The starting design is a 69-residue minibinder of three helices, set against a BRCA1 C-terminal domain protein from Lactobacillus. Every structure and outcome here is a computed prediction, and none comes from an assay.

Target sequence: MGNAFLSNWGKPFSNDVIDIQRLFKRIENKPTANIDYMIKFYQLSAPHTRHATEDIKSLVAIYFKLQEDADKKKLSPKNLKKKSSFTLKDIPGDSTKNDESNAFYGKNVSATGTLTNYTRKEIGQIINNIGGKFQMNPGKSTDYLIVGNLNKPSAKQKKAEKLGIPILSENDFLSMIAGYDWL

Starting binder: SLEKAREIQAFIDFLQFVADNSKYFSISEMRSLQARIKDILDNEPVSEYTEETLENMYDTLKVLIRARQ

Predicted starting complex, target first:
Amino acid sequence: MGNAFLSNWGKPFSNDVIDIQRLFKRIENKPTANIDYMIKFYQLSAPHTRHATEDIKSLVAIYFKLQEDADKKKLSPKNLKKKSSFTLKDIPGDSTKNDESNAFYGKNVSATGTLTNYTRKEIGQIINNIGGKFQMNPGKSTDYLIVGNLNKPSAKQKKAEKLGIPILSENDFLSMIAGYDWL
Amino acid sequence: SLEKAREIQAFIDFLQFVADNSKYFSISEMRSLQARIKDILDNEPVSEYTEETLENMYDTLKVLIRARQ
Repeated sequence: MGNAFLSNWGKPFSNDVIDIQRLFKRIENKPTANIDYMIKFYQLSAPHTRHATEDIKSLVAIYFKLQEDADKKKLSPKNLKKKSSFTLKDIPGDSTKNDESNAFYGKNVSATGTLTNYTRKEIGQIINNIGGKFQMNPGKSTDYLIVGNLNKPSAKQKKAEKLGIPILSENDFLSMIAGYDWL
Repeated sequence: SLEKAREIQAFIDFLQFVADNSKYFSISEMRSLQARIKDILDNEPVSEYTEETLENMYDTLKVLIRARQ
């Protein structure tokens, strides 16, 4: 799987090289951005061969140099930085929206995966507003695990399966909350 | 492997860079990064911590994409 990751990223890898070239041109204000030029510009070690593995190592080194130069040029406004994680404190329930007739009322619910329609935080907010209890991780008391669009089970899904917790698809979730704006 | 773990961590660092500098990246570029996150989650043995981080970054990109639409 090591080479499979590099091959998969490498087939979109020609696309990844294009993405790095665009970033380099924007940050360094340069008209040219082939890999050899960027290696020379940052004074990195030149590849001795044209193996895909060597190109990926050069790309990683270029990414770190780009990040370093972006920081020096203050291209990242730190006061606008997005928080990438959330906690239960971020999703307090709105009890005015509690609905005892909804299937999630009084239920412990968790979520994992790459969802199309909602973030995991939004799912948690919806569950809490209905009058359920969102759980950051599934456990023995969990009634449902909502699973996003992954082909391989996540660690949360494997735990839920081991514990016998019912799995809901994203479409199952959408059907169960349909007909009201819970957010 | 250690080399693969380094490469995935470098990708996560790049994802954070994109999130912090989202105005320089197109919707199409951010969707391509979401697709790569999913590919890692589907095909690579990652720790539970890395899995959670990638899912969080996937959602972060979704929010940033919505903000542009």

The binder's first helix lays aromatic side chains against target residues such as W9, L23 and Y63. Its second helix meets the target loop from N149 to K152. Its third runs along the target from T112 to E122, with binder residues E52, E55 and D59 gathered around the positive charge of target R120. Each new design is made from the best one so far, the incumbent, and compared with it.

The first design is D13→V/S32→T/E51→Q/D59→N, and its interface with the target is predicted to bind far worse. No reliable pose emerges. Binder D13 and S32 have little or no contact to lose, but E51 hydrogen-bonds to the backbone of target A155, and D59 forms a salt bridge with target R120. Neutralizing those two acids may be costly, though the four mutations can't be judged separately.

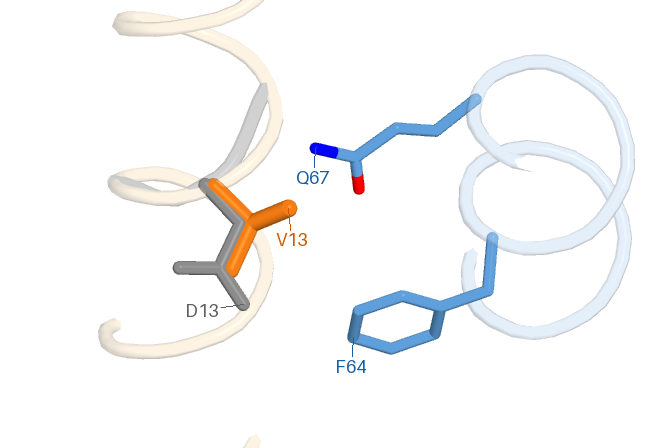
D13→V, overlaid on the earlier pose near target F64 and Q67, with the old side chain in gray, the new one in orange and target residues in blue. The close-ups each come from a single predicted structure, whose polar contacts are dashed; the text counts only contacts that most of the models share.

N56→Y is likely an improvement. The asparagine rests against target S84 and S85 and hydrogen-bonds to target R120. Tyrosine gives up that bond but spreads along the target loop from K83 to F86. The pose shifts, bringing binder E52 against target S85 and binder T53 against target S84. Broader coverage of the loop plausibly explains the gain, and this design becomes the incumbent.

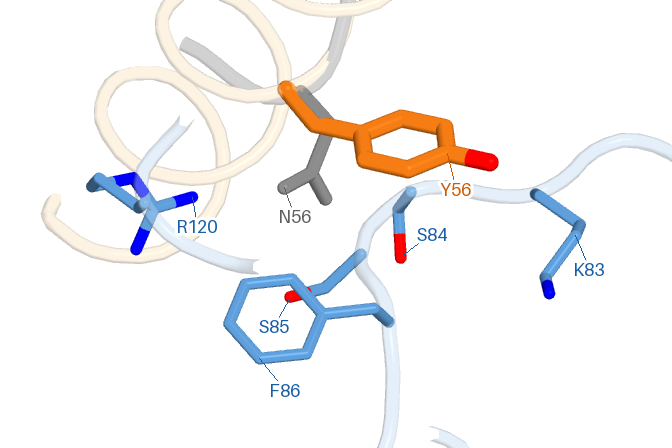
N56→Y with target K83, S84, S85, F86 and R120.

The Y56→D variant should bind the target less tightly than the incumbent. Aspartate makes a salt bridge with target R120, but the ring's packing disappears, and so do the loop contacts that binder E52 and T53 had gained. In this setting, another charge pair seems a poor trade for that surface. Tyrosine stays.

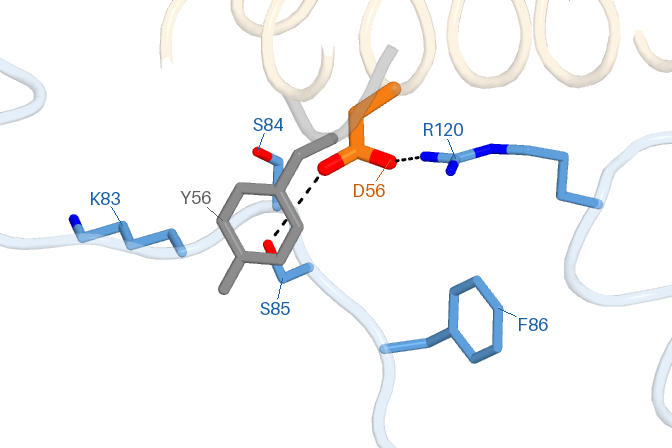
Y56→D with the target's K83 to F86 loop and R120.

For the D42→S variant, the predicted interface binds worse. Aspartate packs against target L150 and N151 and hydrogen-bonds to both the backbone and side chain of N151. The shorter serine still reaches N151 and its backbone, but loses the side-chain bond and L150. New contacts elsewhere, including a salt bridge from binder E51 to target K156, evidently don't compensate.

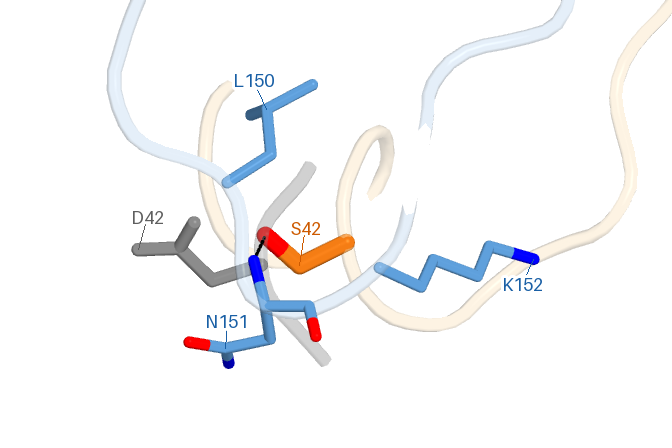
D42→S with target L150, N151 and K152.

E55→M is likely a setback. Glutamate hydrogen-bonds to target T112 and the backbone of target G113, and pairs with target R120. Methionine still lies against G113 and R120 but makes none of those polar contacts. Binder D42, E51 and E52 each lose a contact too. With its neighbors unchanged, methionine apparently offers too little in return.

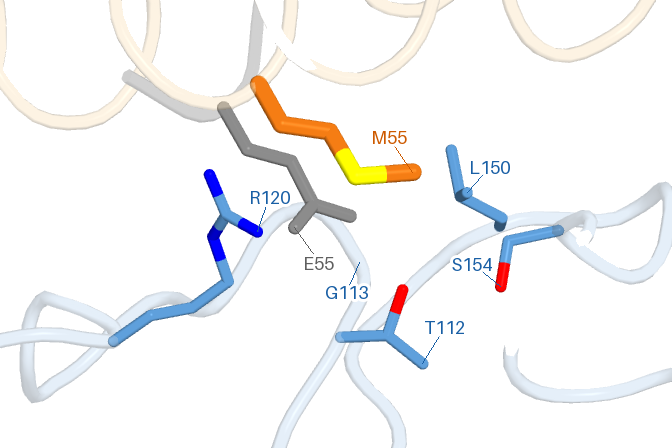
E55→M with target T112, G113, R120, L150 and S154.

The D20→T/F25→M/R36→M/D59→Y variant should bind far less tightly than the incumbent. It settles into no dependable pose. In the incumbent, binder D20 only grazes the target, F25 rests on target L23 and R36 on target W9, while D59 hydrogen-bonds to the backbone of target R120. A bulky ring might disrupt that close polar fit, but any of the four could contribute.

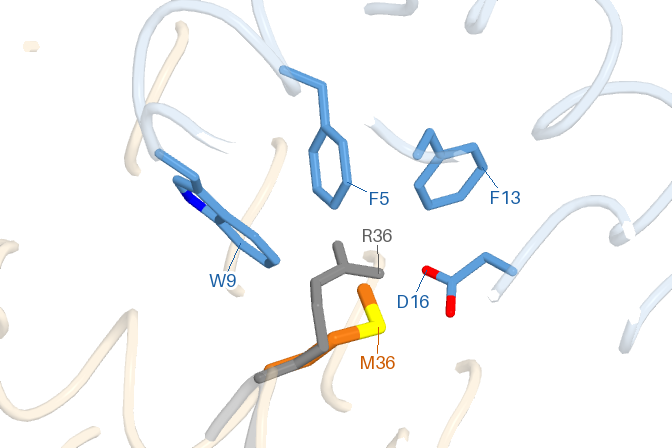
R36→M, overlaid on the earlier pose near target F5, W9, F13 and D16.

With R36→M/D42→S/E44→N/E55→Q, the modelled interface binds far worse. Again the binder can't be placed with confidence. The serine at 42 is already unfavorable alone, and glutamine at 55 removes a charge facing target R120. Binder R36 and E44, which touch target W9 and K152 respectively, change as well, so the damage may be cumulative.

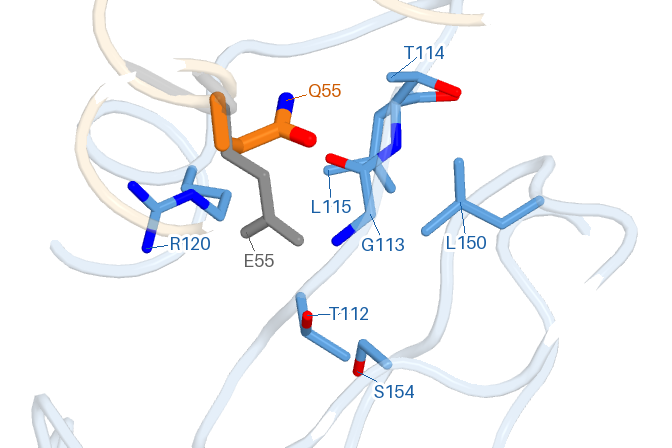
E55→Q, overlaid on the earlier pose near target T112 to L115 and R120.

R66→K is likely a large setback. Arginine hydrogen-bonds to the backbone of target N117 while forming a salt bridge with target E122. Lysine keeps the charge but finds no lasting contact. The pose moves, and binder E55 and Y56 lose their packing on target R120 and F86. Arginine's longer reach and broad, forked tip probably let it serve two partners where lysine's single amine can't.

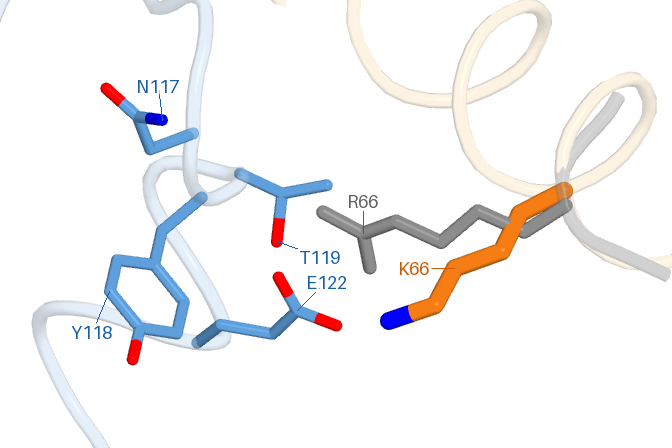
R66→K with target N117, Y118, T119 and E122.

The E51→W variant should bind the target far less tightly than the incumbent. This one mutation is enough to leave no credible pose. Glutamate fits against target S154 and A155 and accepts a hydrogen bond from the A155 backbone. Tryptophan's side chain can't take over that role, and may simply be too large for the spot.

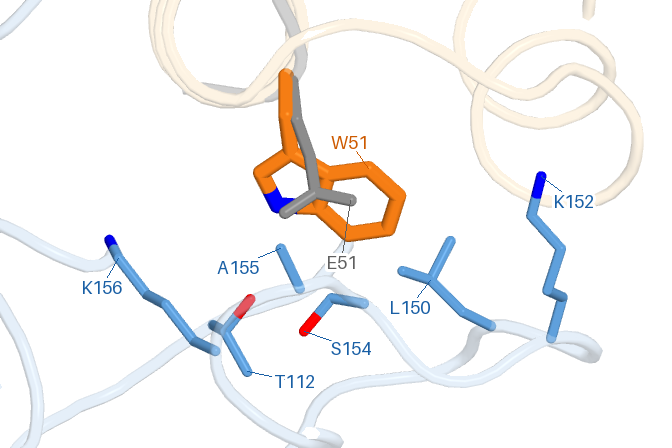
E51→W, overlaid on the earlier pose near target S154, A155 and K156.

For L33→Y, the computed interface binds about as well as before. Neither leucine nor tyrosine keeps up any contact with the target, and the only addition is binder Q16 touching target K82. A larger side chain seems to gain nothing here, and the incumbent stands.

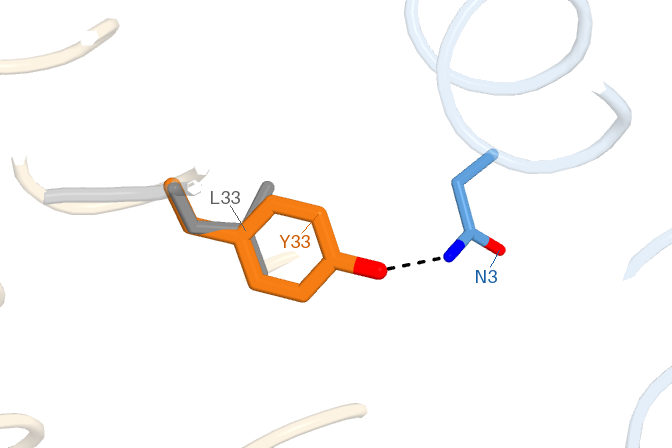
L33→Y near target N3, with the old binder overlaid on the new pose.

F25→D/R36→M/E48→V/T53→H is likely a major setback. No trustworthy pose is found. The original residues pack on target L23, W9, A155 and S84, in that order, and putting a charge where phenylalanine meets leucine is a plausible problem. R36→M appears in three designs with this fate, but always in company, so its own effect is unknown.

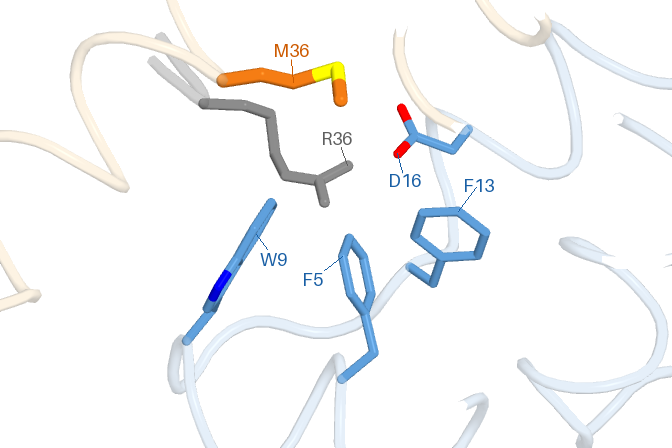
R36→M, overlaid on the earlier pose beside target F5, W9, F13 and D16.

The L41→I variant should bind less tightly than the incumbent. Both side chains touch target L150, but isoleucine branches closer to the backbone, and the pose shifts. Binder K38 moves its packing from target N149 to L150, E44 loses its backbone bond to target K152, and E48 leaves target A155. Binder E51 gains bonds to target K156, yet leucine's shape appears to seat the region better.

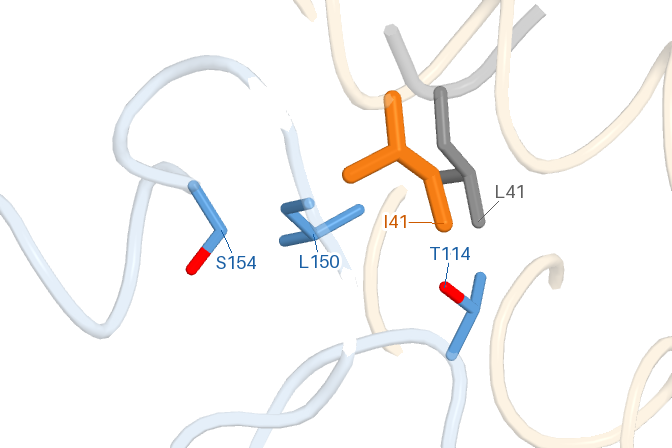
L41→I with target T114, L150 and S154.

For I8→V/F14→L/N43→L/Y49→F, the interface is expected to bind worse. Binder position 14 trades target Y63 for V60, and removing the hydroxyl at 49 costs a hydrogen bond to target S84. Positions 8 and 43 have little or no contact either way. As the pose shifts, binder R66 also loses its bond to the target N117 backbone. These losses fit the result without singling out a cause.

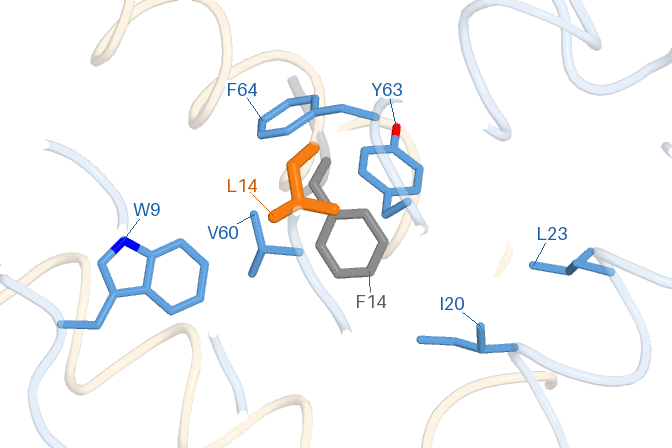
F14→L with target W9, I20, L23, V60, Y63 and F64.

E55→M/Y56→D/Y58→W/K62→I is likely an improvement. Binder M55 lies against target G113 and R120, while D56 touches target S84 and forms a salt bridge with R120. Tryptophan at 58 keeps the tyrosine's packing on target T114 and adds a hydrogen bond to the target L115 backbone. Lysine at 62 had bonded to the backbones of target L115 and Y118, whereas isoleucine packs against target T116 and T119. The pose shifts, and binder E52 leaves target S85.

Two of these mutations, E55→M and Y56→D, are predicted losses on their own. Together they may be complementary, with D56 supplying the charge that position 55 gives up. W58 may likewise take over the lysine's bond to L115, freeing position 62 to pack. Neither pairing is tested separately, so the credit goes to the set, and all four carry forward in the new incumbent.

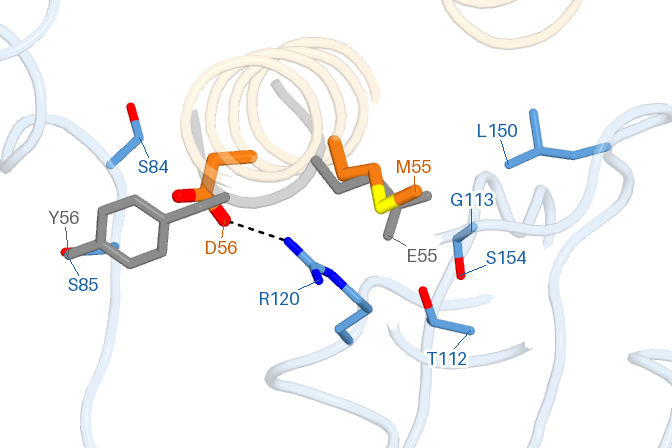
E55→M and Y56→D with target S84, S85, T112, G113 and R120.

The L41→M/D42→N/Y49→R/D56→I variant should bind far less tightly than the incumbent. Methionine still touches target L150, and position 49 has no regular contact before or after. Asparagine at 42 keeps the backbone bond to target N151 but loses those to its side chain and the target K152 backbone. Isoleucine at 56 drops the salt bridge to target R120, and binder M55 slips off that arginine too. Losing two acids probably weakens both sites at once.

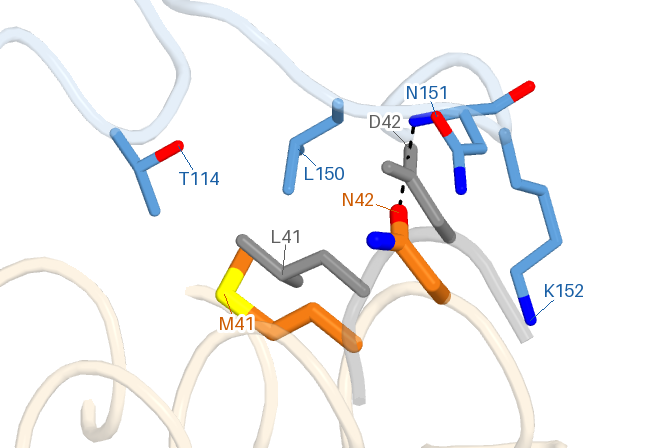
D42→N and L41→M with target T114, L150, N151 and K152.

With K38→H/L41→Y/D42→F/E51→Y, the predicted interface binds far worse. The new rings at 38, 41 and 42 pack on target L150 or N151, but the hydrogen bonds that K38 and D42 made to that loop are gone. Tyrosine at 51 leaves target S154 and A155 to bond with target T112 and G113, and binder E52 loses its salt bridge to target K156. Added packing in the shifted pose seems unable to replace the polar network.

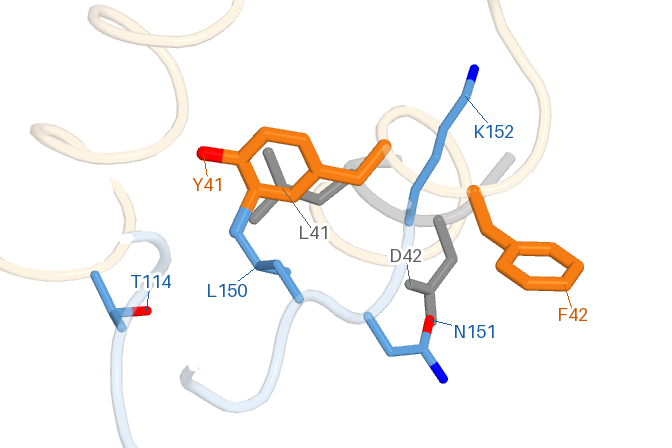
D42→F and L41→Y with target T114, L150, N151 and K152.

The best design overall is therefore the start with E55→M/N56→D/Y58→W/K62→I. It has a confidently modelled interface and is predicted to bind far better than the starting design.

Final binder: SLEKAREIQAFIDFLQFVADNSKYFSISEMRSLQARIKDILDNEPVSEYTEETLMDMWDTLIVLIRARQ

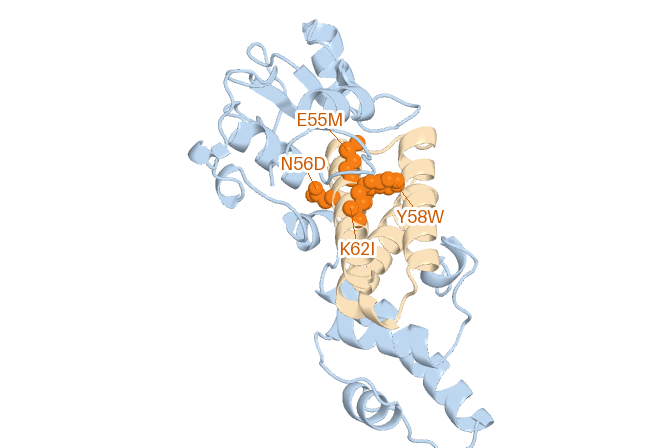
The final complex, with the target in pale blue, the binder in pale orange and side chains that differ from the start as orange spheres.

For this target, the predictions favor well-placed hydrogen bonds to its loops, backed by charge pairs and snug packing. At the target's N149 to K156 stretch, they favor leucine at binder position 41, aspartate at 42 and glutamate at 51, with K38 adding a backbone bond. Around target R120 they favor acids, here binder E52, D56 and D59. Position 56 depends on context: tyrosine does better beside E55, while aspartate works in a set with M55, W58 and I62, the last two covering target T114 to T119. Binder position 66 wants arginine to span target N117 and E122. The binder's F11, F14, F17 and F25 cover a hydrophobic patch around target W9, F13 and L23, though none is tested alone.

The predictions argue against shortening D42, putting tryptophan at 51 or crowding the target's L150 loop with rings. They also discourage removing an acid beside target R120 without another to take its place, and assuming that lysine can stand in for arginine at 66 or isoleucine for leucine at 41.